# Reading a minibinder's interface with Methyltransferase type 11

The starting design is a helical minibinder of 82 residues that lays its second helix across a helix and neighbouring strands of its target, Methyltransferase type 11. All structures and binding changes described here are computed, not measured.

Target sequence: MPYNVIEFESEEYPEFQTKGFAAKYIFPFAEEVLKGKGLDIGCSKKEWSFPGSMPIDLIFDDEWHAMNLPDEKFDYIFSSHCLEHLNDWVRVLDYWSTKIKTNGVLFLYLPHYSQKYWRPWNNNKHVNILTPEILRDYLKANNWNKILISGKDLYNSFAVCAEKGHYD

Starting binder sequence: TREEIYAIVGDKEKAKKILKIFKRAFRALVVNGITEITKEVKEETKEKLKKAIREEVGIKDEKKLDELGDLFFNALNLGPSN

Folding the sequences together gives this model.
Amino acid sequence: MPYNVIEFESEEYPEFQTKGFAAKYIFPFAEEVLKGKGLDIGCSKKEWSFPGSMPIDLIFDDEWHAMNLPDEKFDYIFSSHCLEHLNDWVRVLDYWSTKIKTNGVLFLYLPHYSQKYWRPWNNNKHVNILTPEILRDYLKANNWNKILISGKDLYNSFAVCAEKGHYD
Amino acid sequence: TREEIYAIVGDKEKAKKILKIFKRAFRALVVNGITEITKEVKEETKEKLKKAIREEVGIKDEKKLDELGDLFFNALNLGPSN
Repeated sequence: MPYNVIEFESEEYPEFQTKGFAAKYIFPFAEEVLKGKGLDIGCSKKEWSFPGSMPIDLIFDDEWHAMNLPDEKFDYIFSSHCLEHLNDWVRVLDYWSTKIKTNGVLFLYLPHYSQKYWRPWNNNKHVNILTPEILRDYLKANNWNKILISGKDLYNSFAVCAEKGHYD
Repeated sequence: TREEIYAIVGDKEKAKKILKIFKRAFRALVVNGITEITKEVKEETKEKLKKAIREEVGIKDEKKLDELGDLFFNALNLGPSN
């Protein structure tokens, strides 16, 4: 592979994914759909955040975190390898939705559940298994449009992209 | 994904141009509201990618063009397996 890998149970993983910077692999595509003013929730380090975003992570900021965001609406929310750590992911996404403008974009990048390394029984930071199918069902039920969800990519993750619909 | 492109073409500047073409194709899928990548969408997109790479980057090797077109879909696993 053209990038360093780390082996776990006979499966190879991209080095930056295991260090907490899996977002690096999806940035080229995310930047084509994430425009304007937005948040990067769960980036772990400010320097790992999506370029131009406001980085949000409890690790480095006592004020802002996944369930306490600035009181304004944004053009997008990007989040990589964060939601699987949070209890009640439906409530989390509902809250994030309140911070996204109509026609704004939600972009998630999540570990694929087929990864042995990132399963809850192999990684104590993961409290749930989020699948492409369950996220598609959530988005369809909650007024999101232009839903594009990948399968497991070359980096053992999957991408979710959707545009917030109009209410009324 | 630049690294995978570089592995096929062996040229950093061409790999940058091809990545830009990939990014443009991804944006088009999202903007057009494509929620399922049908075989027809995949074939049409692949041919547009190969045409753009041929015209904008100058790659003439049809085997490499085919590999690059497939890489777009395999890197993100966006379409049906064929």

At the centre, binder Phe26 sits among target Phe29, Val33, Phe107 and Leu148. The binder's N-terminus rests near target Pro2 and Tyr155, while its C-terminal region forms backbone hydrogen bonds with target Gly151 and Leu154. Every substitution is in the binder, and each mutant is built from and compared with the parent sequence, meaning the best design so far.

## The second helix and the N-terminus

Q: I'm tempted to drop Thr1→Lys/Val30→Met from the panel. Would that mean missing a better predicted binder?

A: No, drop it; predicted binding declines. In the parent sequence, Thr1 touches target Phe29 and hydrogen-bonds to Tyr155, while binder Val30 fits against target Val33 and Cys161. The mutant cannot be placed reliably, so its contacts are unknown and neither substitution can be singled out.

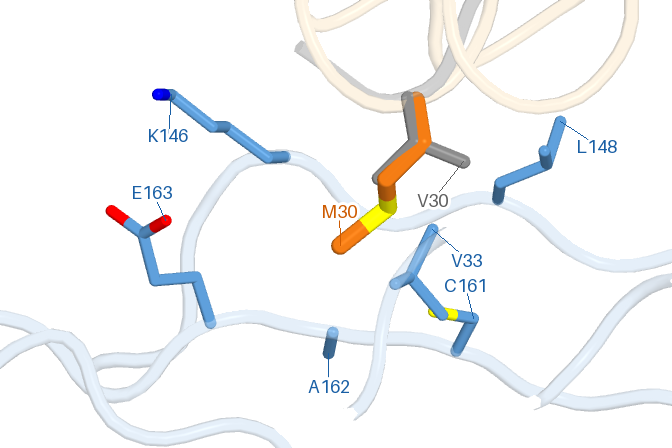
Val30→Met near target Val33, Leu148 and Cys161, with the old side chain gray, the new one orange and target residues blue. In every panel, a dashed line is a polar contact in that particular model; the text follows the consensus of the predictions, so the two can differ.

Q: Would Lys23→Ala be considered an affinity-maturing change in the model?

A: Yes, predicted affinity rises greatly, and this mutant becomes the parent sequence. Lys23 lies against target Pro28 and forms salt bridges with Glu31 and Glu32. Alanine gives up those bridges and nestles against target Phe29 and Glu32, and binder Arg27 now reaches target Val33, although some packing is lost near the binder's ends. A small side chain probably lets the helices fit together better, which seems to outweigh charge pairing.

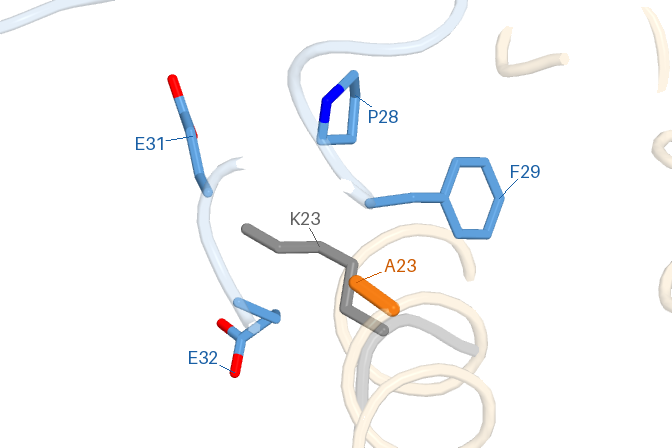
Lys23→Ala beside target Pro28, Phe29, Glu31 and Glu32.

Q: Weaker or stronger: the modelled binder with Glu3→Val/Arg27→Leu?

A: Much weaker, by prediction, so the parent sequence stays. Val3 keeps the glutamate's contacts with target Pro2 and Tyr3 and adds target Met1. Leu27, like the arginine, meets target Glu32 and Val33, while binder Thr35 loses touch with target Lys146. These modest shifts do not explain so large a decline.

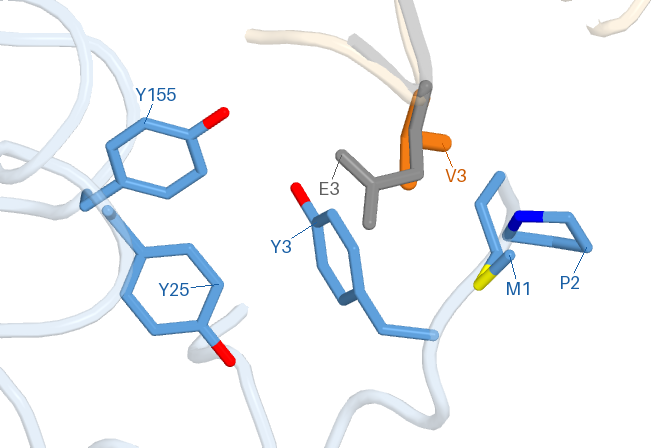
Glu3→Val beside target Met1, Pro2 and Tyr3.

## The loop after the second helix, and the fourth helix

Q: Would leaving out Thr35→Tyr/Leu76→Arg mean missing a better predicted binder?

A: No, leave it out; computed binding falls steeply. Binder Thr35 makes a backbone hydrogen bond to target Arg136 and leans on Lys146 and Ile147, while binder Leu76 contacts target Phe29. No dependable arrangement emerges for the mutant. A charge beside that aromatic ring could be costly, as could a bulky loop residue, but the two effects cannot be separated.

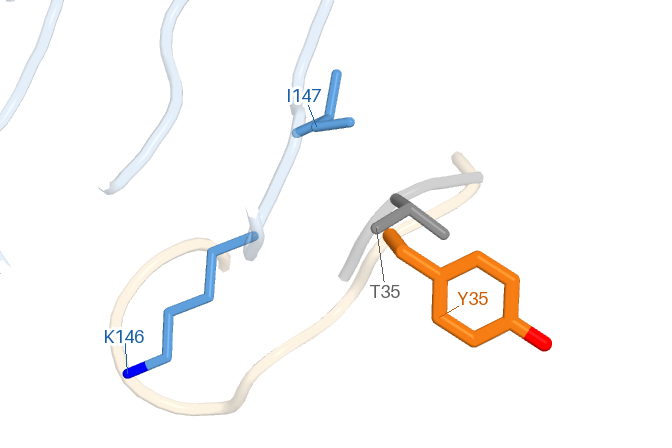
Thr35→Tyr, overlaid on the parent sequence's pose, near target Lys146 and Ile147.

Q: Does the model count Thr35→Pro/Leu76→Phe as affinity maturation?

A: No, it erodes predicted affinity and is not kept. Pro35 retains the bond to target Arg136 but leaves Lys146 and Ile147. Phe76 keeps target Phe29, adds Ile26 and Ser150, and makes a backbone bond with Gly151. Meanwhile, binder Val31 and Asn77 lose hydrogen bonds to target Lys146 and Lys152, respectively. Extra contacts at one position do not guarantee a better interface overall.

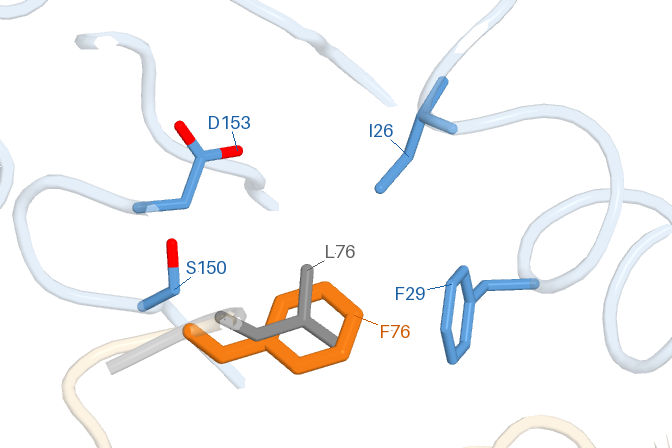
Leu76→Phe among target Ile26, Phe29, Ser150 and Asp153.

## The central hydrophobic patch and its rim

Q: Is the binder with Glu4→Leu/Leu19→Phe expected to be weaker or stronger?

A: Far weaker in the model, and the pair is set aside. Glu4 hydrogen-bonds to target Tyr155 and rests on Leu154, whereas Leu4 only grazes Leu154. Phe19 meets target Pro28 and Phe29 as leucine does, but binder Ala23 loses contact with Phe29. Both the missing hydrogen bond and the added bulk may contribute.

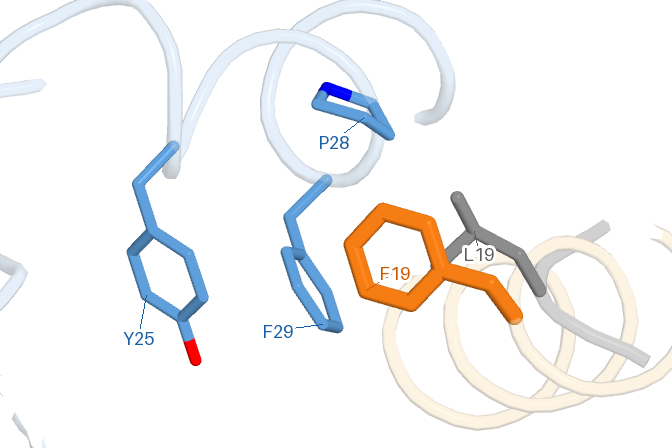
Leu19→Phe beside target Tyr25, Pro28 and Phe29.

Q: Suppose I drop Phe26→Val from the panel. Do I miss a better predicted binder?

A: No, drop it; predicted binding declines sharply. Phe26 bridges Phe29 and Val33 on the target's helix and Phe107 and Leu148 on its strands. The mutant's placement is uncertain, but valine is probably too short to span this hydrophobic pocket.

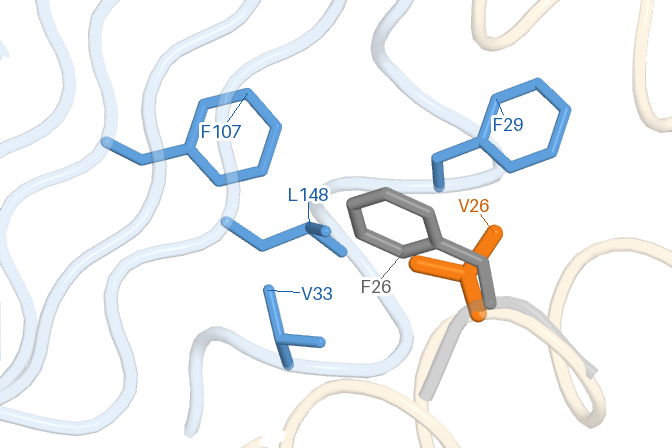
Phe26→Val, overlaid on the parent sequence's pose, among target Phe29, Val33, Phe107 and Leu148.

Q: Would Ala23→Phe be expected to mature affinity?

A: No, it severely erodes computed affinity, so alanine stays. Ala23 tucks against target Phe29 and Glu32, and with phenylalanine the model finds no convincing way to seat the binder. Since lysine also fares far worse than alanine, limited room is the likeliest explanation.

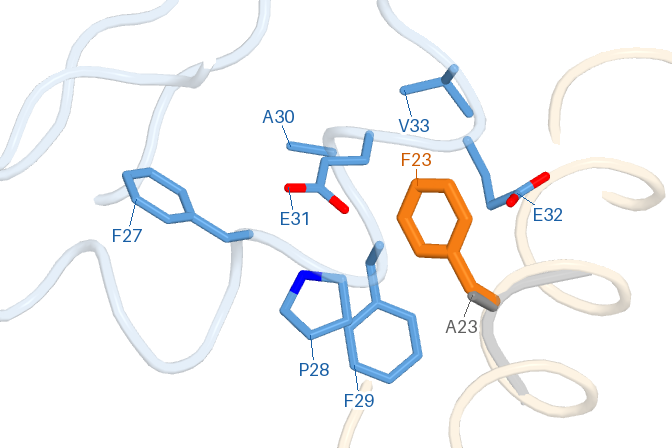
Ala23→Phe, overlaid on the parent sequence's pose, against target residues Phe27 through Val33.

Q: Weaker or stronger: the modelled binder with Glu3→Val/Phe26→Leu?

A: Much weaker, as computed, and the parent sequence is unchanged. There, Glu3 touches target Pro2 and Tyr3, and binder Phe26 occupies the central pocket. The mutant yields no trustworthy contacts. Leucine may underfill the pocket, as valine seems to, but Glu3→Val also appears in another sharply poorer mutant and could share the blame.

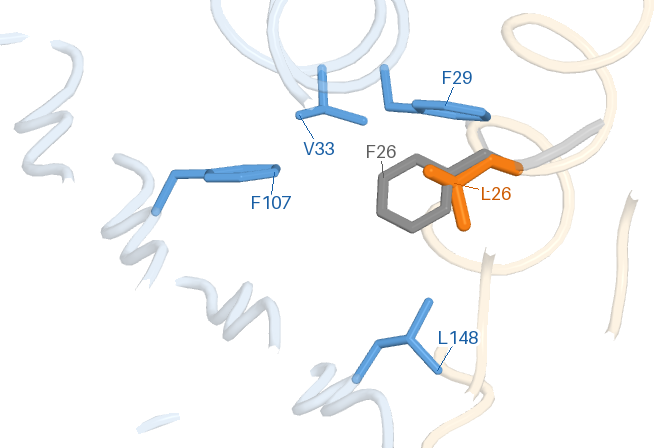
Phe26→Leu, overlaid on the parent sequence's pose, among target Phe29, Val33, Phe107 and Leu148.

## The N-terminal tip and the flanking loop

Q: I'm tempted to drop Thr1→Met. Would that mean missing a better predicted binder?

A: Yes, keep it; it is predicted to bind better and becomes the parent sequence. Thr1 offers a backbone hydrogen bond to target Tyr155. Methionine instead lies against target Tyr25 and Phe29. Its flexible, sulfur-containing side chain suits aromatic surfaces, which plausibly accounts for the gain.

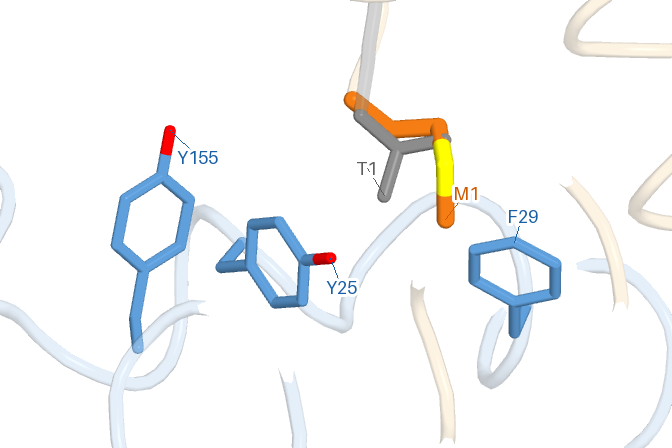
Thr1→Met near target Tyr25, Phe29 and Tyr155.

Q: Is Thr35→Ser/Thr38→Asn an affinity-maturing change in the model?

A: No, predicted affinity stays about flat, and both threonines remain. Ser35 keeps the backbone bond to target Arg136 but sheds the packing against Lys146 and Ile147. Binder position 38 has no persistent target contact in either form. That packing therefore looks dispensable, and its loss alone is unlikely to explain the earlier proline mutant.

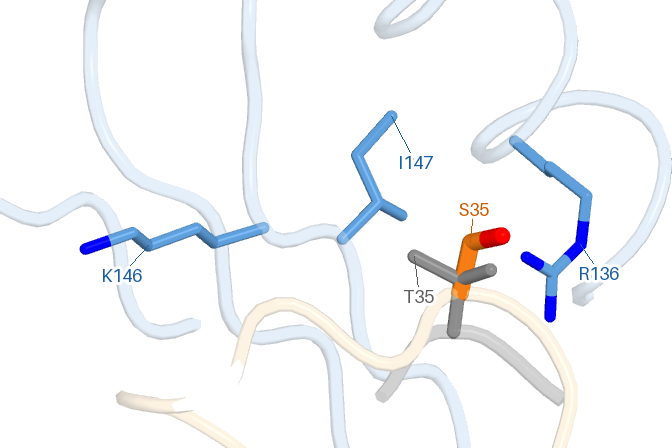
Thr35→Ser near target Arg136, Lys146 and Ile147.

## Around target Phe29

Q: Does Arg2→Glu/Phe26→Trp make the predicted binding weaker or stronger?

A: Stronger in the model, and both substitutions enter the parent sequence. Neither residue at binder position 2 steadily touches the target here. Trp26 keeps target Phe29 and Leu148, trading Val33 and Phe107 for Ser150, Ala159 and Cys161. Binder Leu29 now reaches target Leu148, and binder Leu76 gains a backbone bond with target Gly151, though binder Val30, Val31 and Asn77 give up contacts. The larger ring probably covers the strands better, but a charge effect from Glu2 cannot be excluded.

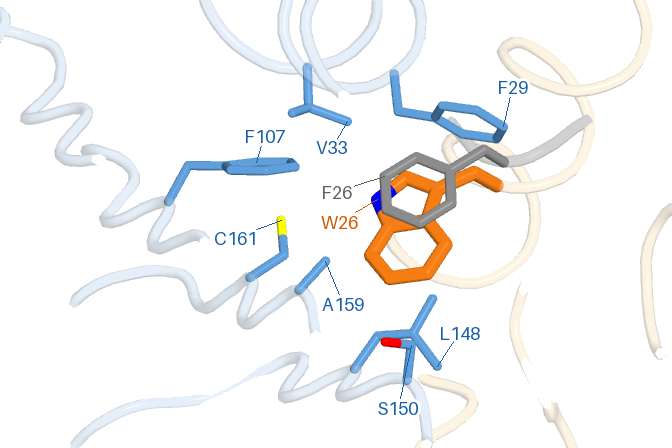
Phe26→Trp among target Phe29, Leu148, Ser150, Ala159 and Cys161.

Q: If I leave Leu19→Phe alone off the panel, do I miss a better predicted binder?

A: No, leave it off; modelled binding declines. Leu19 touches target Pro28, and phenylalanine adds Phe29. Other contacts appear too, including binder Phe72 against that same ring, but binder Phe22 loses target Phe29 and binder Ala23 loses target Glu32. The bulkier residue may disturb how its neighbours sit, consistent with the earlier mutant containing it.

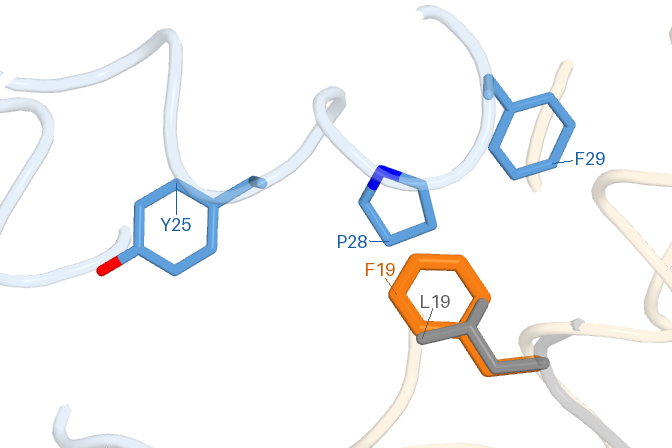
Leu19→Phe with target Tyr25, Pro28 and Phe29.

## The target's N-terminus and its Gly151–Tyr155 loop

Q: Would Glu3→Leu/Asn74→Tyr be considered affinity-maturing in the model?

A: Yes, it improves predicted affinity, and this mutant becomes the parent sequence. Leu3 keeps target Tyr3 and exchanges target Pro2 for target Met1. Asn74 has no lasting contact, whereas Tyr74 lies against target Leu154. Binder Leu76 also reaches target Ser150, and binder Asn77 regains its bond to the backbone of target Lys152. Added nonpolar packing may help at either site, so the credit belongs to the pair.

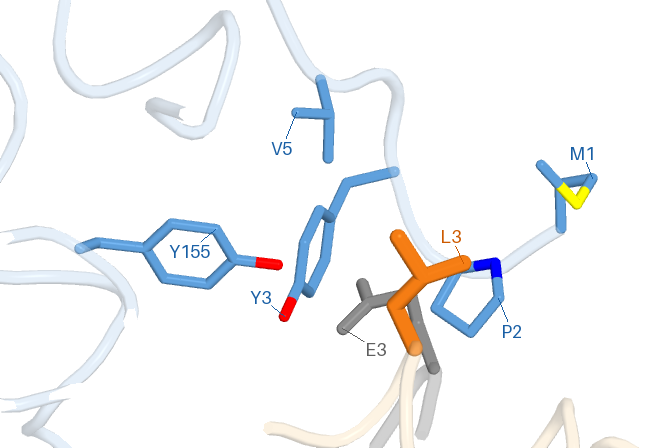
Glu3→Leu near target Met1, Pro2, Tyr3, Val5 and Tyr155.

Q: Weaker or stronger: the modelled binder with Arg27→Asn/Asn77→His?

A: Neither; predicted binding is about the same, and the parent sequence stands. Asn27 still meets target Glu32 and Val33 but lacks arginine's hydrogen bond to the Glu32 backbone. His77 preserves the backbone pairing with target Gly151 but not the bond to Lys152. Binder Val31 and Thr35 regain target Lys146, while binder Phe22 loses target Phe29. The gains and losses may roughly cancel.

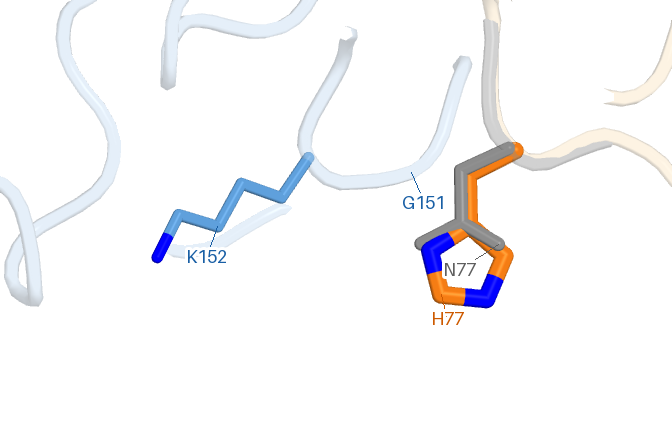
Asn77→His beside target Gly151 and Lys152.

## The whole interface

The best design carries Thr1→Met/Arg2→Glu/Glu3→Leu/Lys23→Ala/Phe26→Trp/Asn74→Tyr. It is predicted to bind far better than the starting design, and its interface is modelled with confidence.

Final binder sequence: MELEIYAIVGDKEKAKKILKIFARAWRALVVNGITEITKEVKEETKEKLKKAIREEVGIKDEKKLDELGDLFFYALNLGPSN

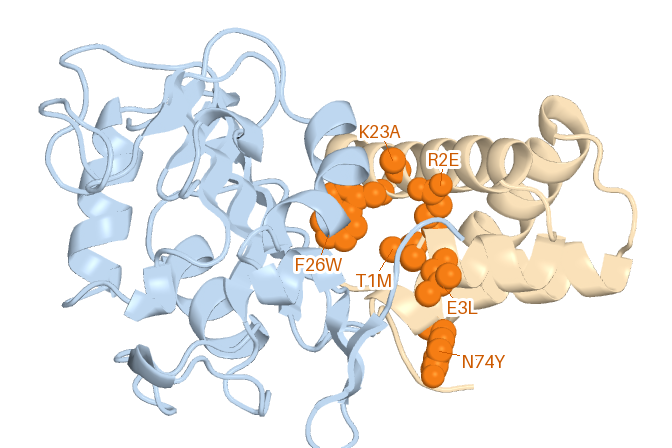
The final complex, with the target pale blue, the binder pale orange and side chains that differ from the start as orange spheres.

The predictions favor a binder organised around target Phe29 and the adjoining strands. Binder position 26 needs a large aromatic side chain, with tryptophan in the best design, and position 23 needs a small one, even at the price of salt bridges. Methionine suits position 1, against the target's aromatic rings, and Leu3 with Tyr74 is favored as a pair.

The best design also keeps binder Glu4 hydrogen-bonded to target Tyr155, and pairs the backbone of binder residues 75 to 77 with target Gly151 and Leu154. Binder positions 27, 35 and 77 appear to tolerate some polar alternatives.

The predictions argue against bulk at position 23, valine at 26 and phenylalanine at 19. Lys1, Val3, Leu4, Leu26, Leu27, Met30, Tyr35, Pro35, Arg76 and Phe76 in the binder also warrant caution, although each fares poorly only as part of a pair and is never tested alone.